# Designing a nanobody against a Capnocytophaga DUF1493 family protein

The starting design was a 122-residue nanobody whose CDR loops lay across a largely helical, acidic face of the target, a DUF1493 family protein from Capnocytophaga. All structures and binding outcomes described here were computed, not measured.

Target sequence: MREELQQLIEKFVGKEAFSSQTALNKELHIEGDDAEDLLVAFSEAFEVDISDFPFDDYFYSESKVPYLWFIKFLGLGKEKKPFYIYQLETAIKIKRLL

Starting design: QVQLQESGGGLVQPGGSLRLSCAASGFKRRAGTMSWVRQAPGEGREWVSRIDWLLGRTYYADSVKGRFTIARDNVKNTLYLLMDSLKSDDTAVYYCARREYRIRGGSYYDYWGQGTQVTVSS

Predicted structure:
Amino acid sequence: MREELQQLIEKFVGKEAFSSQTALNKELHIEGDDAEDLLVAFSEAFEVDISDFPFDDYFYSESKVPYLWFIKFLGLGKEKKPFYIYQLETAIKIKRLL
Amino acid sequence: QVQLQESGGGLVQPGGSLRLSCAASGFKRRAGTMSWVRQAPGEGREWVSRIDWLLGRTYYADSVKGRFTIARDNVKNTLYLLMDSLKSDDTAVYYCARREYRIRGGSYYDYWGQGTQVTVSS
């Protein structure tokens, strides 16, 4: 994992351990505006096109973040695809996040 | 609401130095870019420098590399442009600008300050 990518992710999760196989949403619980901020900052720093990224397939909107524990407790949450850190690593190589 | 206010402009001799400031407030997003853009009388706007707000990466136009330094103060939410070795063709109104990308809307939002005059004259 590139040092700059690790530093970016650490701004959102602090000292929590993670690897290329860690899911940002499922394991690090990055959602809503934090998820958008992370991806936009990633795009800016690594010059990666994110304009076609299907955000809502992976991340909940900010309006739902305060209720996620409750929604999941009741089994009402939409199924979201896991978003792995290695997808960011791949995006750096091809200059596009899909 | 995002508000940007520049200060620190003035009259300086060639070879002199100035520090411009841009007080920023009202943005809720951690990502985005901040820029200095200048406009000389009768000319279009010319990009000068950019900083990625979250990570702090900096970028410069070739015309100012080695002479200008962009910096930020995260505590005061203030952007700086440190200008050294000023030349007469650096004379312009200098604007602070912020750009935010919204993934879900697929669009950019641009915010501009009112500008501060820099005049380099002997």
């Amino acid at each position: 994992m590139r040092e700059e990518l690790q530093q970016l992710i650490e701004k959102f999760v602090g000292k929590e351990a993670f690897s290329s196989q860690t899911a940002l949403n499922k394991e690090l619980h990055i959602e809503g505006d934090d998820a958008e901020d992370l991806l936009v900052a990633f795009s800016e720093a690594f010059e990666v096109d994110i304009s076609d990224f299907p955000f809502d397939d992976y991340f909940y909107s900010e309006s739902k973040v305060p209720y996620l524990w409750f929604i999941k407790f009741l089994g009402l949450g939409k199924e979201k695809k896991p978003f792995y850190i290695y997808q960011l690593e791949t995006a750096i190589k091809i200059k596009r996040l899909l | 609401q995002v508000q940007l206010q520049e200060s620190g402009g003035g009259l300086v001799q060639p070879g002199g130095s100035l520090r411009l400031s841009c007080a920023a407030s009202g943005f809720k997003r951690r990502a985005g870019t901040m820029s200095w853009v200048r406009q000389a009388p009768g000319e279009g706007r010319e990009w000068v420098s950019r900083i990625d707000w979250l990570l702090g990466r900096t970028y410069y136009a070739d015309s100012v590399k080695g002479r200008f330094t962009i910096a930020r103060d995260n505590v005061k939410n203030t952007l700086y442009l440190l200008m050294d070795s000023l030349k007469s063709d650096d004379t312009a109104v200098y604007y602070c600008a912020r750009r935010e990308y919204r993934i879900r809307g697929g669009s950019y939002y641009d915010y501009w300050g009112q500008g501060t005059q820099v005049t380099v004259s002997s």

Numbering is sequential along each chain and follows no antibody scheme. In CDR1, Arg29 formed salt bridges with target Glu36 and Asp37, and Arg30 with target Asp34. CDR2 rested near target Leu8, Lys11 and Phe12, while CDR3 covered target Leu39, Val40, Ile50 and Phe55. Each design was made from the best one so far, called the template, which changed only when a mutation improved predicted binding.

## 1. L54F

Binder Leu54 in CDR2 lay against target Lys11, Phe12 and Ala41. The L54F variant was expected to bind on par with the template. The ring kept Lys11 but traded the other partners for target Gln7, Leu8 and Ala45, apparently an even exchange.

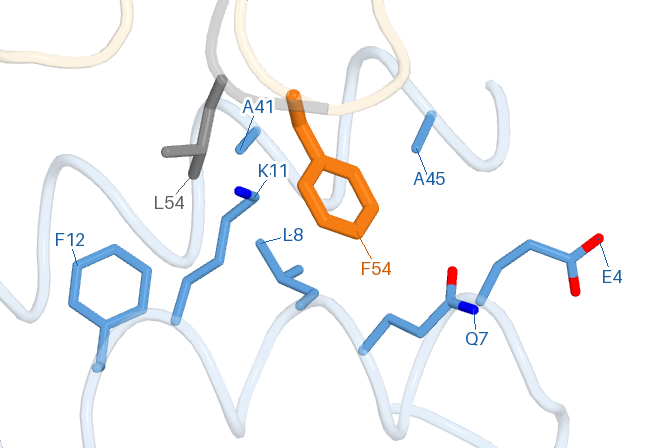
L54F, with the old side chain gray, the new one orange, and target residues including Leu8, Lys11 and Phe12 blue. These views use one predicted model apiece and draw its polar contacts as dashes; the text counts only contacts that most of the models share.

## 2. R57Q

Binder Arg57 in CDR2 touched target Ala45 and hydrogen-bonded to its backbone. Predicted binding of R57Q was judged better than the template's, and the mutation was kept. Gln57 made no lasting contact, but binder Arg104 exchanged its salt bridge to target Asp56 for bridges to Asp33 and Glu36, so the benefit may have been indirect.

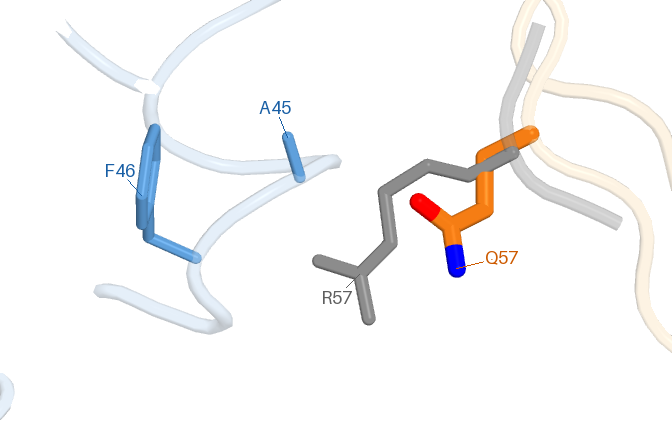
R57Q beside target Ala45 and Phe46.

## 3. T33I

Binder Thr33 in CDR1 rested on target Glu44. In the predictions, T33I looked like a far worse binder than the template. No reliable complex emerged. Isoleucine was perhaps too bulky and nonpolar beside the carboxylate.

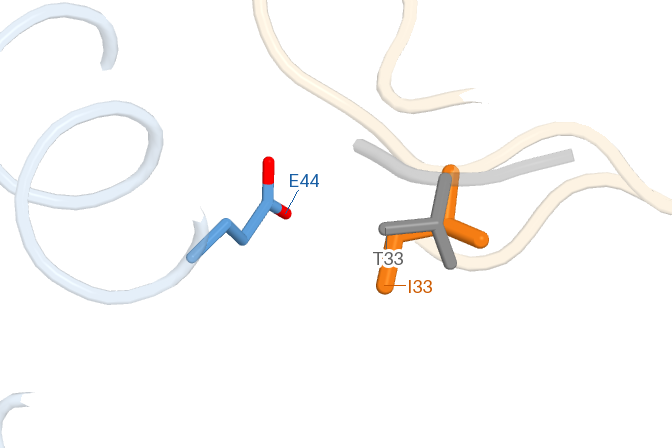
T33I beside target Glu44.

## 4. I103L

Binder Ile103 in CDR3 contacted target Glu36, Leu39, Val40, Ile50 and Phe55. With I103L, predicted affinity increased, and this design became the template. Leucine retained the backbone hydrogen bond to Glu36 and the packing against Glu36, Leu39 and Ile50, but left Val40 and Phe55. Its different branching may have fitted more comfortably, though the contacts alone did not explain the gain.

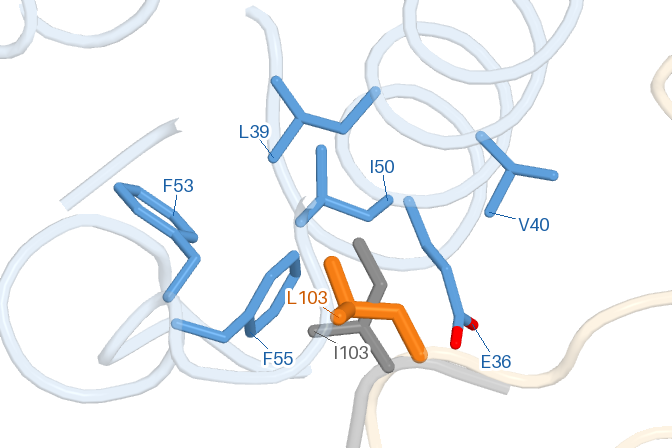
I103L among target Glu36, Leu39, Val40, Ile50 and Phe55.

## 5. D52G

Binder Asp52 in CDR2 sat against target Glu44, despite their like charges. D52G was expected to bind far more weakly than the template. Glycine hardly reached Glu44, and binder Gly32 lost its backbone hydrogen bond to that residue. The aspartate may have supported the loops' shape, outweighing any repulsion.

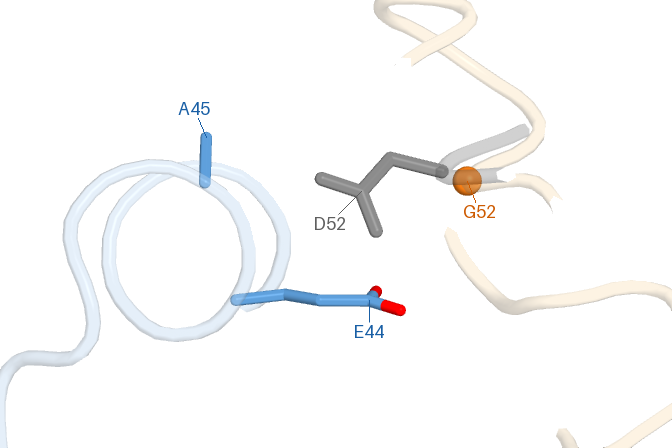
D52G near target Glu44 and Ala45.

## 6. L54I

Binder Leu54 still touched target Lys11, Phe12 and Ala41. Modelled binding of L54I was judged equivalent to the template's. Isoleucine kept the same partners, suggesting, together with L54F, that this site accepted various hydrophobic shapes.

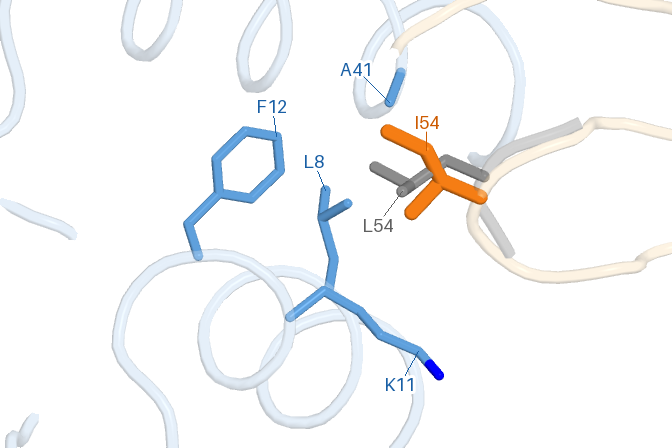
L54I among target Leu8, Lys11, Phe12 and Ala41.

## 7. T33I

T33I was tried on the template that now carried Leu103, with binder Thr33 still against target Glu44. The modelled variant again looked like a far worse binder. It could not be placed with confidence, consistent with a local misfit that the CDR3 change had not relieved.

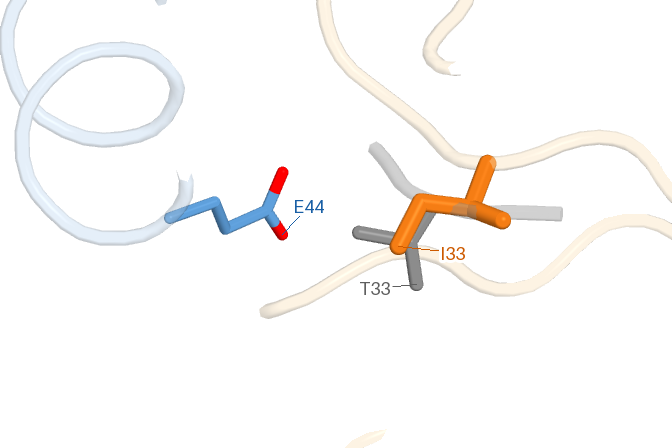
T33I next to target Glu44.

## 8. R104M

Binder Arg104 in CDR3 formed salt bridges with target Asp33 and Glu36, lay on Phe55 and hydrogen-bonded to the Ser61 backbone. With R104M, predicted affinity fell sharply relative to the template. Methionine preserved the Phe55 contact and a backbone hydrogen bond to Glu36, but lost the salt bridges and the Ser61 bond. A long side chain without the charged tip was apparently not enough.

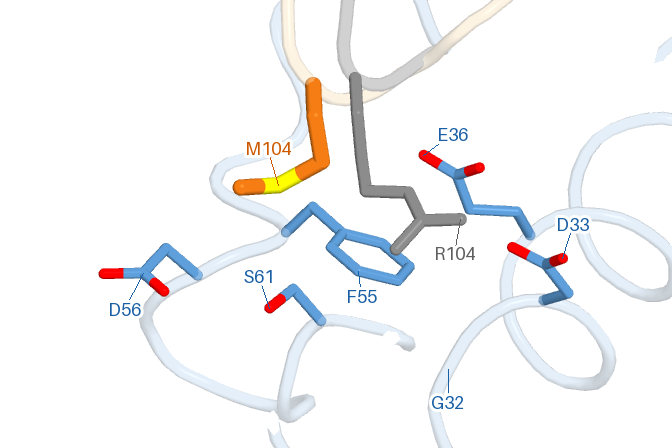
R104M among target Asp33, Glu36, Phe55 and Ser61.

## 9. Y101W

Binder Tyr101 in CDR3 covered target Val40 and Ile50. Y101W was predicted to bind much more weakly than the template. Tryptophan covered the same residues, but binder Gly32 and Thr33 lost their hold on target Glu44. The larger ring may have nudged CDR1 out of position.

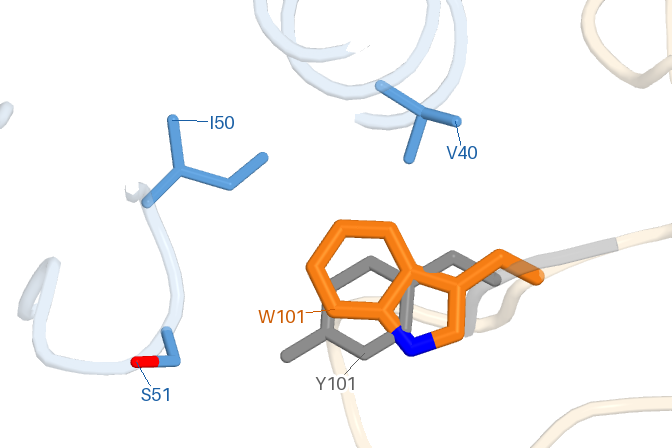
Y101W by target Val40, Ile50 and Ser51.

## 10. Y59W

Binder Tyr59 in CDR2 only grazed target Glu44 and Ala45. Against the template, computed binding of Y59W was judged far worse. No dependable arrangement was found. Such light contacts did not explain the drop, although crowding was possible.

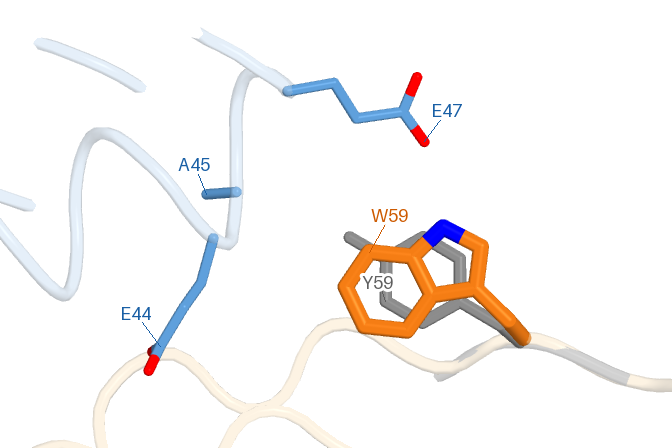
Y59W laid onto the earlier design's pose, near target Glu44, Ala45 and Glu47.

## 11. G106N

Binder Gly106 in CDR3 had no stable contact with the target. G106N looked like a better binder in the predictions and became the template. Asparagine merely brushed target Ser51, while binder Arg29 gained packing against target Asp33. Replacing a flexible glycine may have steadied the loop.

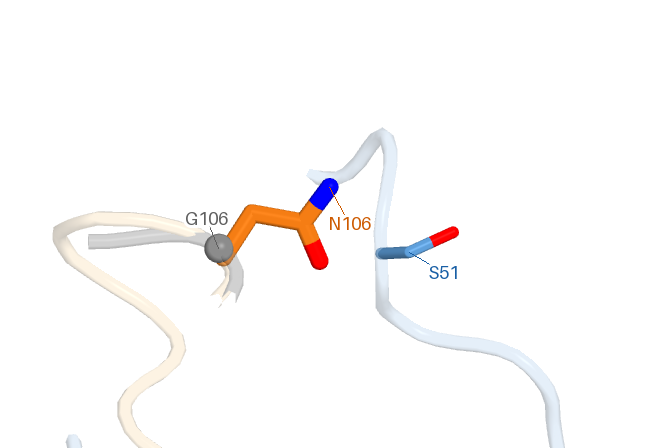
G106N near target Ser51.

## 12. L55D

Binder Leu55 in CDR2 leaned on target Leu8. With L55D, predicted affinity dropped far below the template's. The binder's placement became uncertain, probably because a charged group had replaced a hydrophobic partner for Leu8.

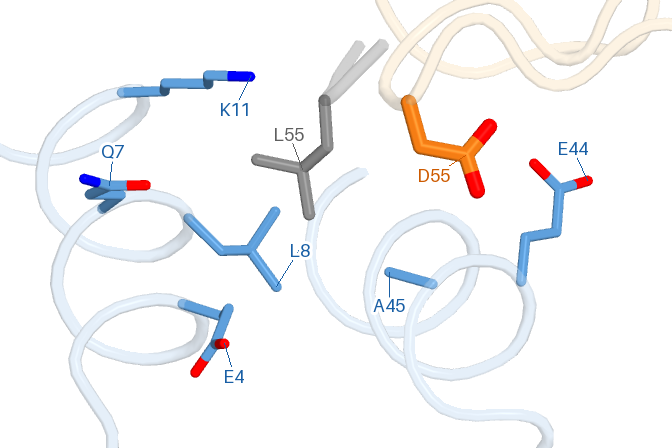
L55D near target Gln7, Leu8 and Lys11.

## 13. R104P

Binder Arg104 still engaged target Asp33, Glu36, Phe55 and Ser61. R104P was expected to bind far more weakly than the template. No credible complex was obtained. Like methionine, proline removed the positive charge, and its ring may also have distorted the backbone beside Glu36.

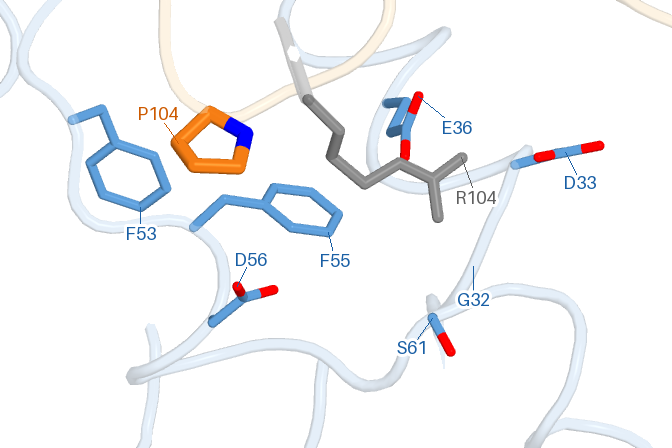
R104P among target Asp33, Glu36, Phe55 and Ser61.

## 14. T33H

Binder Thr33, which abutted target Glu44, became histidine. Predicted binding of T33H was judged far worse than the template's. Histidine scarcely met Glu44, binder Gly32 lost its hydrogen bond there, and binder Ala31 left target Ala41. As with isoleucine, a larger side chain seemed not to fit.

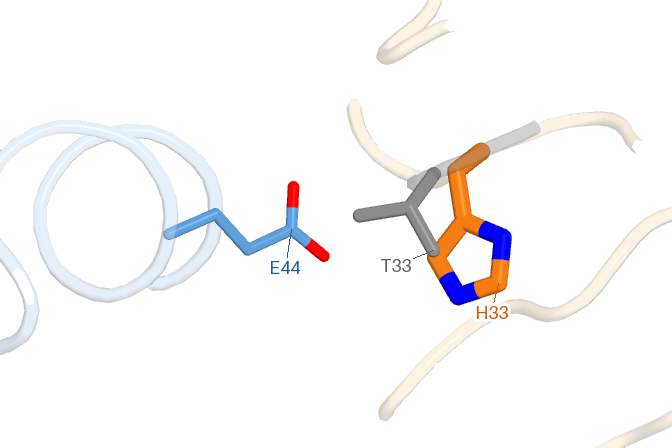
T33H beside target Glu44.

## 15. R102W

Binder Arg102 in CDR3 made only glancing contact with target Glu36. The modelled R102W variant looked like a much worse binder than the template. It had no well-defined placement, which the old contact did little to explain. Lost attraction to the acidic surface or added bulk could have contributed.

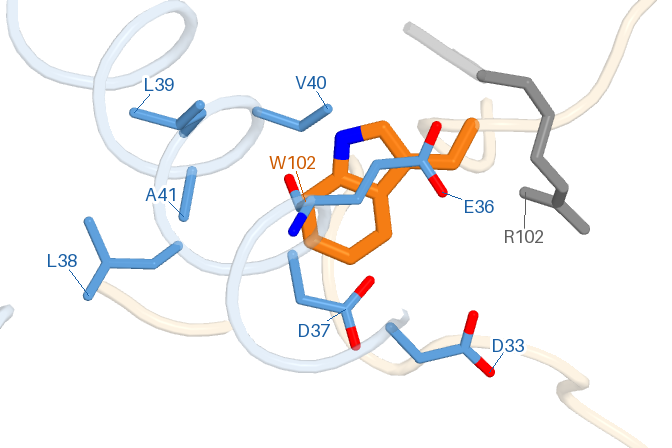
R102W laid onto the earlier design's pose, near target Glu36, Asp37 and Val40.

## 16. Y101G

Binder Tyr101 still lay over target Val40 and Ile50. With Y101G, computed affinity decreased greatly relative to the template. No trustworthy pose remained. Glycine offered that hydrophobic patch no cover, and since tryptophan also fared poorly, the site probably needed something close to tyrosine's size.

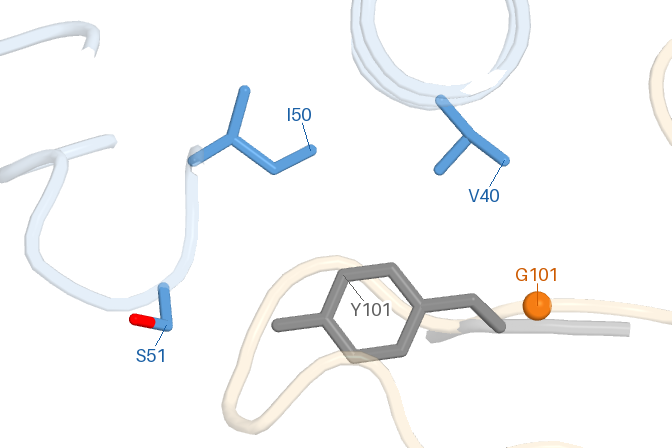
Y101G by target Val40, Ile50 and Ser51.

## 17. R29N

Binder Arg29 in CDR1 touched target Asp33 and formed salt bridges with Glu36 and Asp37. R29N was expected to bind more weakly than the template. Asparagine held no steady contact, and binder Arg30 and Ala31 lost interactions with target Asp37. The short, neutral amide presumably could not anchor the loop to these acids.

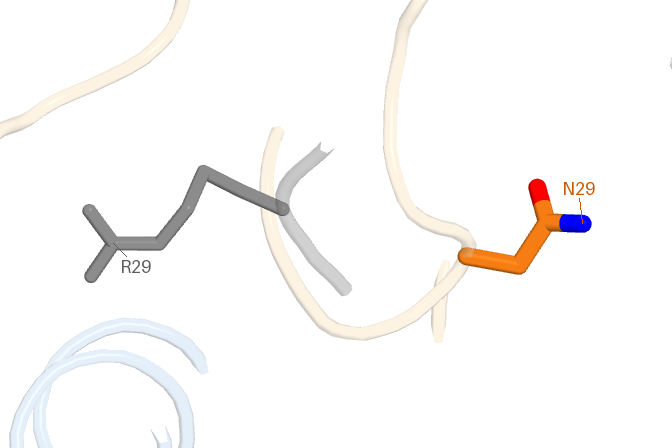
R29N, with the old binder laid onto the new pose and no target residue near enough to draw.

## 18. A31D

Binder Ala31 in CDR1 nestled among target Asp37, Val40 and Ala41. Predicted binding of A31D was judged far worse than the template's. The complex could not be modelled reliably. Aspartate likely crowded this small space and was repelled by Asp37.

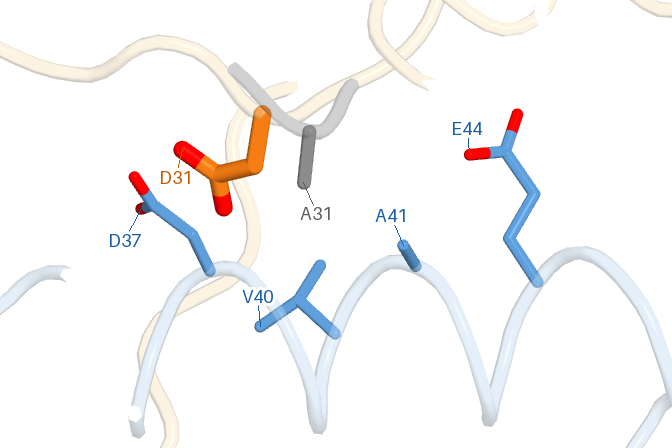
A31D among target Asp37, Val40, Ala41 and Glu44.

## The final design and what the target wants

The best design carried R57Q/I103L/G106N. It was predicted to bind far better than the starting design, with moderate confidence in the modelled interface.

Final design: QVQLQESGGGLVQPGGSLRLSCAASGFKRRAGTMSWVRQAPGEGREWVSRIDWLLGQTYYADSVKGRFTIARDNVKNTLYLLMDSLKSDDTAVYYCARREYRLRGNSYYDYWGQGTQVTVSS

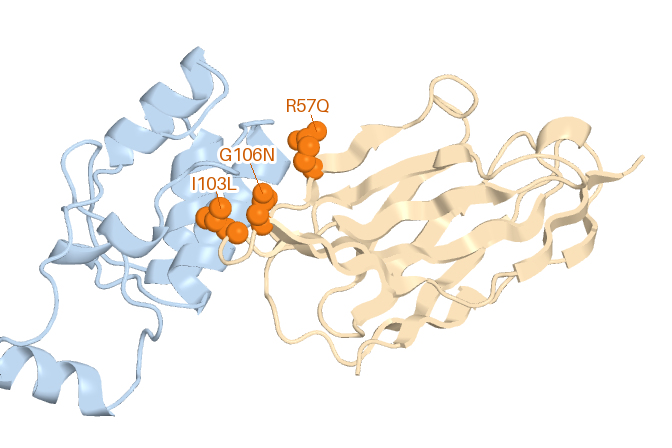
The whole final complex, with the target pale blue, the binder pale orange and the R57Q/I103L/G106N side chains as orange spheres.

The predictions favored arginines at binder positions 29 and 104, facing the acidic patch of target Asp33, Glu36 and Asp37. Alongside them, they favored hydrophobic cover: binder Tyr101 and Leu103 over target Leu39, Val40 and Ile50, and binder Leu55 on target Leu8. Binder position 54 accepted leucine, isoleucine or phenylalanine about equally.

Along the target helix from Asp37 to Glu44, the predictions favored keeping the binder's compact Ala31 and Thr33, as well as Asp52 despite its charge. Binder Gln57 and Asn106 helped with little direct contact. The changes to avoid were added bulk at binder positions 33, 59 and 101, aspartate at 31 or 55, glycine at 52 or 101, and loss of arginine at 29, 102 or 104.